Our target was a bacterial Rieske 2Fe-2S domain-containing protein.

Target sequence: MADDGFVTVARLDDIPAGSVTSVQAGEEEIALAHCDGGFYAVQGHCLHLQGPLGEGHLEGCVLTCPWHGWQYDVRTGKNEFDLAIQLRTYDVQVENGEVRVRVSAGSG

Starting binder sequence: GPLTMEDFWRLLMELKRRDPERAGEVWRQVDREITPPLERVLREVKRRPGLSRREILALFERANREFYRRNARRIRRLLQ

In silico complex, binder last:
Amino acid sequence: MADDGFVTVARLDDIPAGSVTSVQAGEEEIALAHCDGGFYAVQGHCLHLQGPLGEGHLEGCVLTCPWHGWQYDVRTGKNEFDLAIQLRTYDVQVENGEVRVRVSAGSG
Amino acid sequence: GPLTMEDFWRLLMELKRRDPERAGEVWRQVDREITPPLERVLREVKRRPGLSRREILALFERANREFYRRNARRIRRLLQ
């Protein structure tokens, strides 16, 4: 398996449990969250007004946008108050101290 | 009493636990009402490319604060 579509976006040590940060994967800005013993990657801009989700607040796995406070479960991408609103999510892999994200067309 | 954005989200999460459909309805209504003033902030941010991240956040915080202050009693009634 020579090319699995994953790109390294961060070192494991740079993202403590309970934190979220912005990372870049190719052309995609991504909010990378560390919660529930795992890493979750969602699109970097809030669906409300494009607020920077990676600069927001993470409580458990609930990510709050810093501009207006829309809240999402990063494990599913779904808005906490309207499940029809869903962020794009990305596959995440932790390998050799690196966090890797698979950038693909559309999330399904 | 006064209402902050933090108060709104806390009260809405409490409502969600007891009546998730009503919480969704309140969320959609308040979202429709607050979106126009926040869109005005976003347009200002786009016209002023020299604004720092902190300055941008302050503009949104001011707009949020004004909205909840002006609409406190009505929003509290929605959350009952």

Every structure here came from a model, and every effect on binding was predicted from those models rather than measured.

The first variant was N64L, and if I had to sum up its predicted binding in a word, it'd be worse. Asn64, on the binder's third helix, had hydrogen-bonded to the backbone of the target's Trp67. Leucine's side chain cannot do that, and the complex could no longer be modelled reliably, which suggested the bond mattered. The starting design remained the current lead.

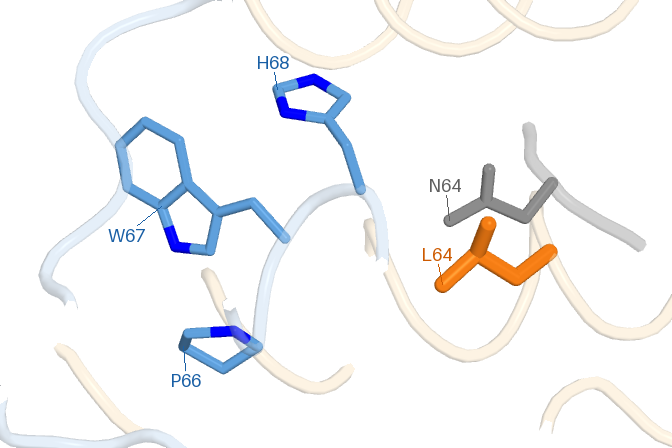
N64L beside target Pro66, Trp67 and His68, with the old side chain in gray, the new one in orange and target residues in blue. In every panel, a dashed line is a polar contact in that particular model; the discussion ignores those that don't recur across predictions.

Next the binder was altered by L42D, and its predicted grip stayed about as it was. Leu42, on the second helix, had rested against the target's Leu49 and Trp67, whereas aspartate only grazed Leu49. A charge seems a poor partner for those greasy side chains, so I'd infer that this contact carried little weight. The mutation was not kept.

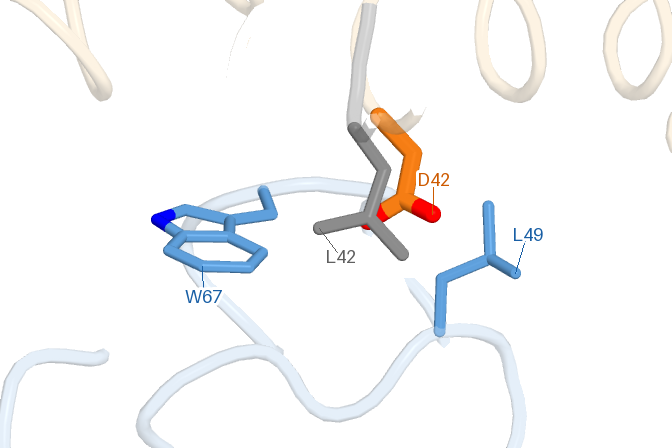
L42D with target Leu49 and Trp67.

The M13V variant was predicted to be about as good a binder as the current lead. Met13, on the first helix, had lain against the target's Phe81, and the shorter valine hardly reached that ring. The contact seemed dispensable, but with nothing gained, methionine stayed.

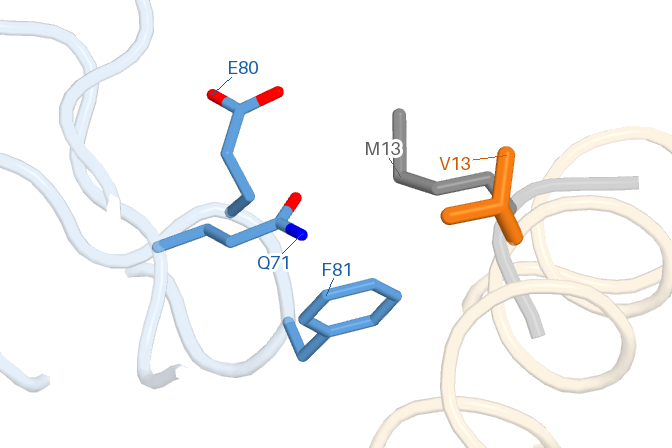
M13V near target Gln71, Glu80 and Phe81.

With L12F, binding was likely to be poorer. The binder's neighbouring Leu12 also leaned on the target's Phe81, and with phenylalanine in its place, no dependable binding arrangement emerged. Perhaps the larger, stiffer side chain had no room. The lead was unchanged.

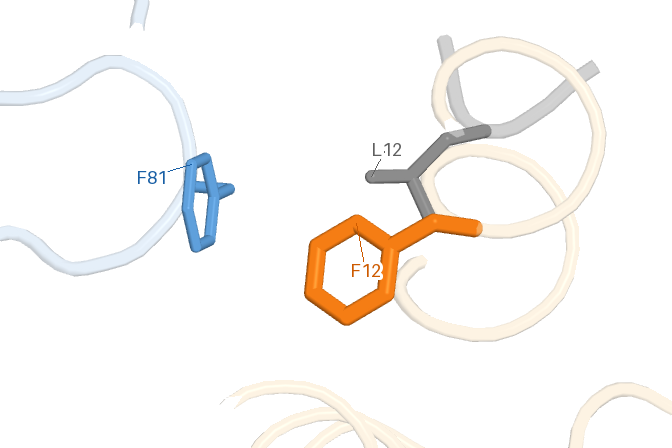
L12F beside target Phe81.

My one word for the predicted effect of R53K would be neutral. Arg53, on the binder's third helix, had lain alongside the target's Glu55 and formed a salt bridge with it. Lysine lost the packing but kept the bridge, so either positive side chain appeared to serve. Arginine stayed.

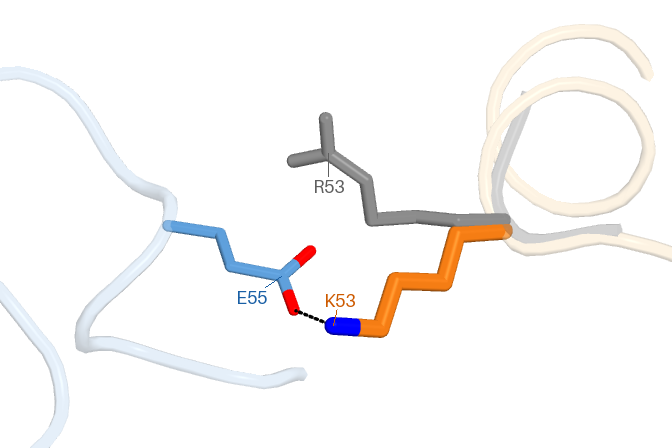
R53K with target Glu55.

L57N left the binder's modelled grip much the same. Leu57, a turn further along, had touched the target's Pro66, while asparagine instead hydrogen-bonded to the target's Glu55 and Trp67. The binder's Arg53 also picked up a salt bridge to target Glu29. Polar contacts may have offset the lost nonpolar one, but the mutation was not adopted.

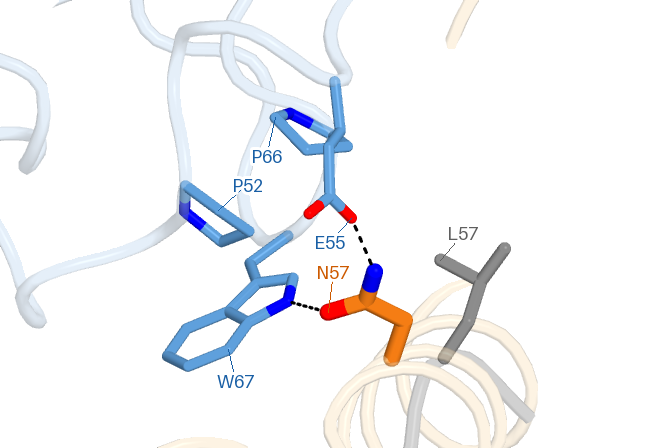
L57N among target Pro52, Glu55, Pro66 and Trp67.

The L12N variant was expected to bind about as well as the current lead. Asparagine still sat against the target's Phe81, as leucine had, and the binder's Ala23 now met that ring too. Taken with the phenylalanine result, this suggested that size mattered more than greasiness at position 12. Leucine was retained.

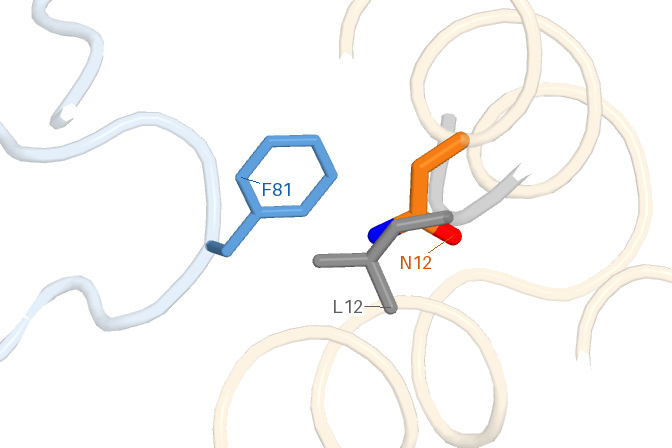
L12N beside target Phe81.

When W27V was made, predicted binding was poorer. Trp27, on the binder's second helix, had spread across the target's Trp70, Asn79, Phe81, Asp82 and Ile85. With valine, the model could not place the binder with confidence, probably because so small a side chain left this largely hydrophobic patch unfilled. It was dropped.

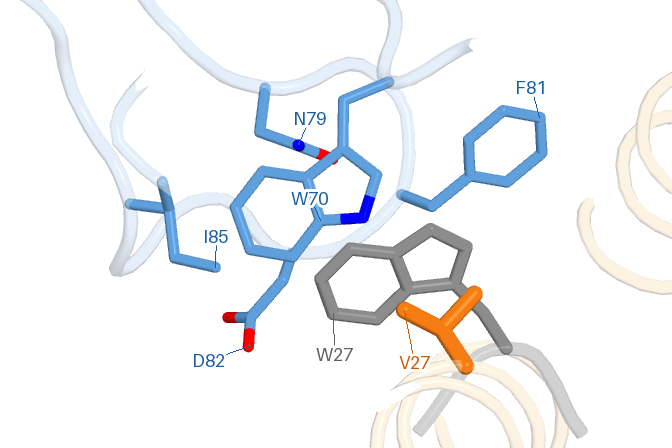
W27V with target Trp70, Asn79, Phe81, Asp82 and Ile85.

For R53G, the word on predicted binding was worse. Glycine removed the side chain that had bridged to the target's Glu55, and no trustworthy complex was found. Since lysine had been tolerated, the lost charge was a plausible cause, although glycine may also have weakened the helix. Arginine stayed again.

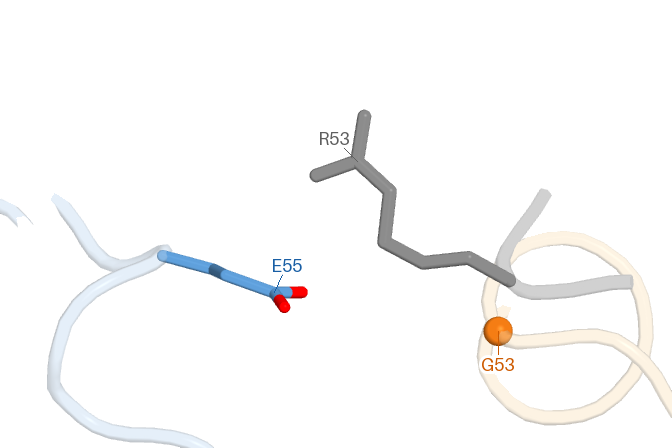
R53G opposite target Glu55.

The binder was then altered by E39R, and its computed hold was essentially unchanged. Glu39, on the second helix, had only brushed the target's Leu49, and the longer arginine settled against it. Neither the closer contact nor the reversed charge seemed to count for much, so the starting design still led.

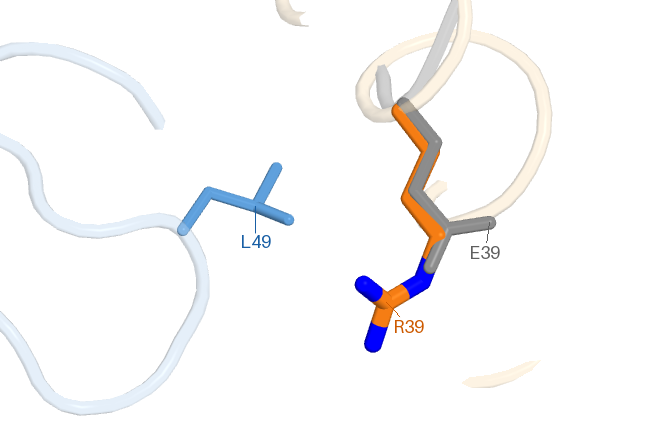
E39R beside target Leu49.

The W27F variant was predicted to be a far better binder than the current lead. Like tryptophan, phenylalanine met the target's Trp70, Phe81, Asp82 and Ile85, though in this model it missed Asn79. Nearby, the binder's Arg28 gained a salt bridge to target Asp82, and its Asp31 lost a hydrogen bond to target Trp70. My reading is that the compact ring filled the patch as valine could not, while seating the helix more comfortably than tryptophan. This became the current lead.

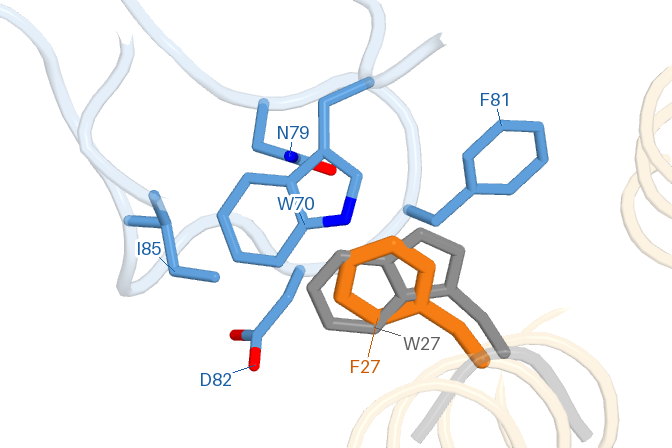
W27F with target Trp70, Asn79, Phe81, Asp82 and Ile85.

With F27Y made on that lead, binding was likely to be far poorer. Tyrosine added just a hydroxyl to the ring nestled by the target's Trp70, Phe81 and Ile85, yet the binder no longer found a convincing placement. The hydroxyl may have clashed, or been buried without a partner. Phe27 was carried forward.

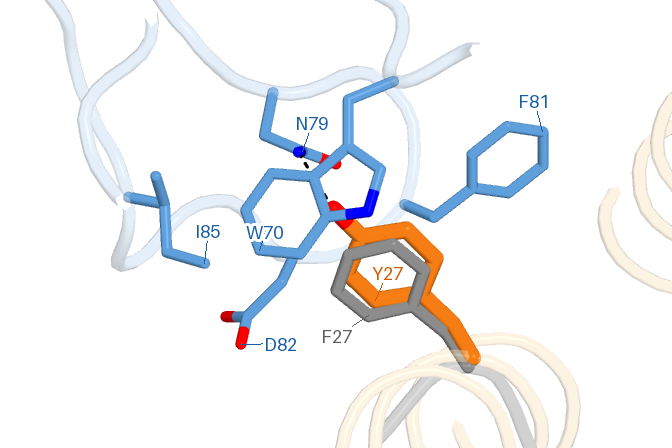
F27Y with target Trp70, Asn79, Phe81, Asp82 and Ile85.

If I had to sum up the prediction for D31T in a word, it'd be better. Asp31, a turn beyond the binder's Phe27, had hydrogen-bonded to the target's His48 and touched its Trp70. Threonine gave up the bond and fitted against both rings, while the binder's Tyr68 gained a hydrogen bond to the target's His68. An uncharged side chain was probably easier to bury there. The current lead now carried W27F/D31T.

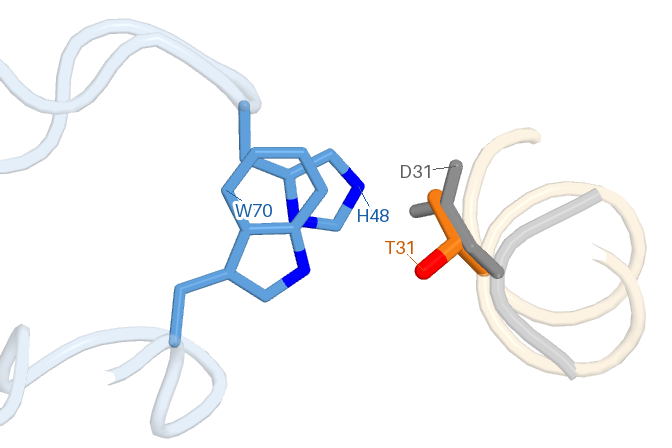
D31T with target His48 and Trp70.

Altering the binder by R28Y loosened its predicted grip. Arg28, on the second helix, had formed a salt bridge with the target's Asp82. Tyrosine touched that aspartate and hydrogen-bonded to it, but a neutral group apparently could not replace the pairing of charges. The lead kept its arginine.

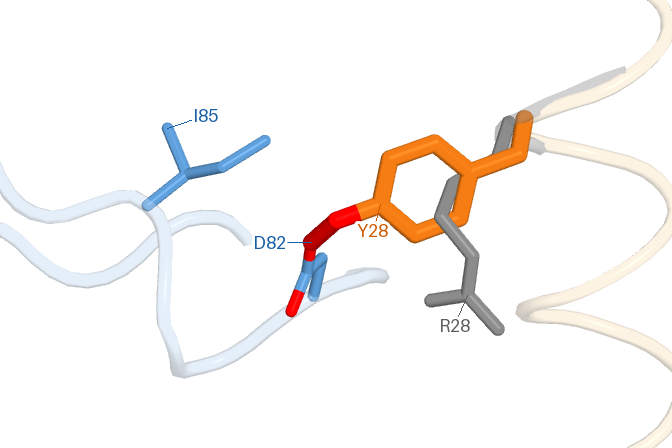
R28Y near target Asp82 and Ile85.

The W9Y variant was modelled as a worse binder than the current lead. Trp9, on the first helix, had covered the target's His68, Gly69, Trp70 and Phe81 and hydrogen-bonded to the His68 backbone. Tyrosine kept that bond but lost the packing against His68 and Trp70. The binder's Phe27 also slipped off target Ile85, and its Tyr68 lost the bond to target His68. A single ring seemed too small, and tryptophan stayed.

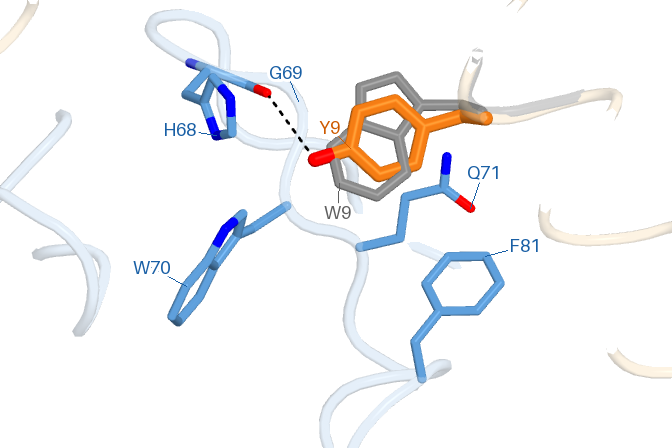
W9Y with target His68, Gly69, Trp70, Gln71 and Phe81.

With W9H, binding was expected to be far poorer. Of the stretch tryptophan had covered, histidine held only the target's Gly69, hydrogen-bonding to its backbone, and the binder's Phe27 and Tyr68 suffered the same losses as with tyrosine. Predicted binding had fallen as the ring shrank, which pointed to a need for broad aromatic coverage. The lead stood.

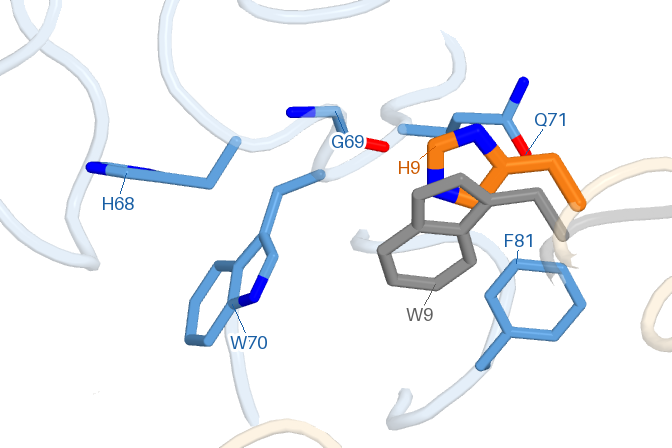
W9H with target His68, Gly69, Trp70, Gln71 and Phe81.

In a word, the forecast for I34Q was worse. Ile34, on the binder's second helix, had pressed against the target's His68. Glutamine made no lasting contact with the target, and although the binder's Phe60 now reached His68, its Tyr68 lost the hydrogen bond to that residue. A long polar side chain may have unsettled the site, and it was not kept.

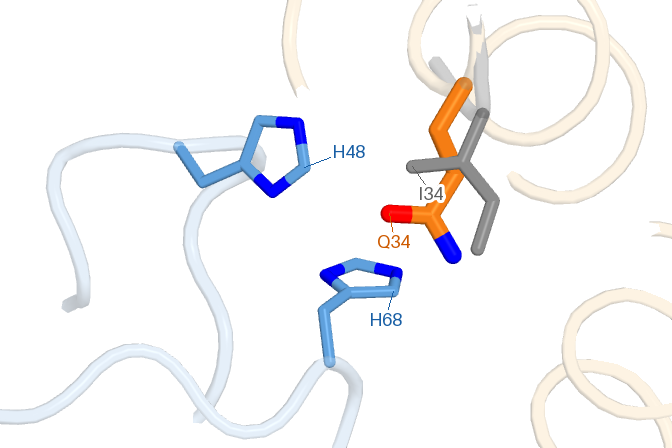
I34Q near target His48 and His68.

The binder was altered by I34A, and its predicted grip held about steady. Alanine only skimmed the target's His68, but the binder's Tyr68 kept its bond, and its Thr31 gained one to target Trp70. So glutamine's cost probably came from what it introduced, more than from losing isoleucine's contact. The lead kept Ile34.

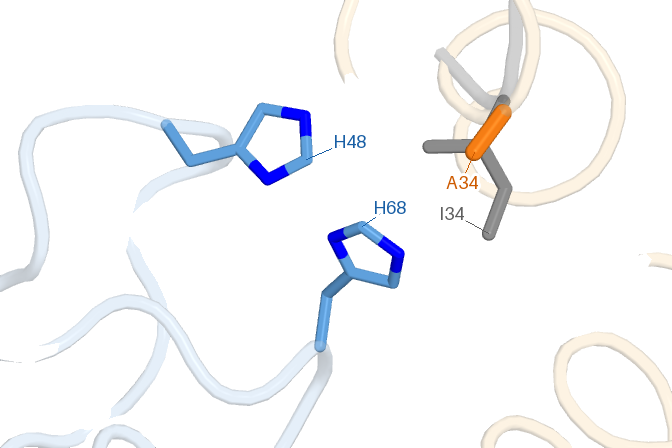
I34A near target His48 and His68.

The best design overall was W27F/D31T, predicted to bind far better than the starting design, with a confidently modelled interface.

Final binder sequence: GPLTMEDFWRLLMELKRRDPERAGEVFRQVTREITPPLERVLREVKRRPGLSRREILALFERANREFYRRNARRIRRLLQ

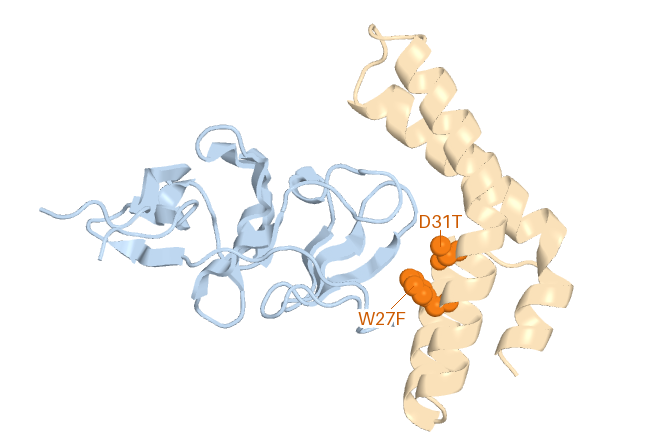
The whole final complex, with the target in pale blue, the binder in pale orange and the side chains that differ from the start as orange spheres.

So what did this target want? Above all, the predictions favored well-fitted aromatic rings against its Trp70 and Phe81: tryptophan at binder position 9 and phenylalanine at 27. Beside them, they preferred threonine to aspartate at 31, against the target's His48 and Trp70. They also favored positive side chains at binder positions 28 and 53, facing the target's Asp82 and Glu55, and asparagine at 64 to bond with the backbone of the target's Trp67.

Binder positions 13, 39, 42 and 57 tolerated the replacements tried, while 12 accepted leucine or asparagine and 34 accepted isoleucine or alanine. The changes to avoid, by these predictions, were smaller rings at 9, extra bulk at 12, valine or tyrosine at 27, glutamine at 34, and giving up the charges at 28 and 53 or the hydrogen bond at 64.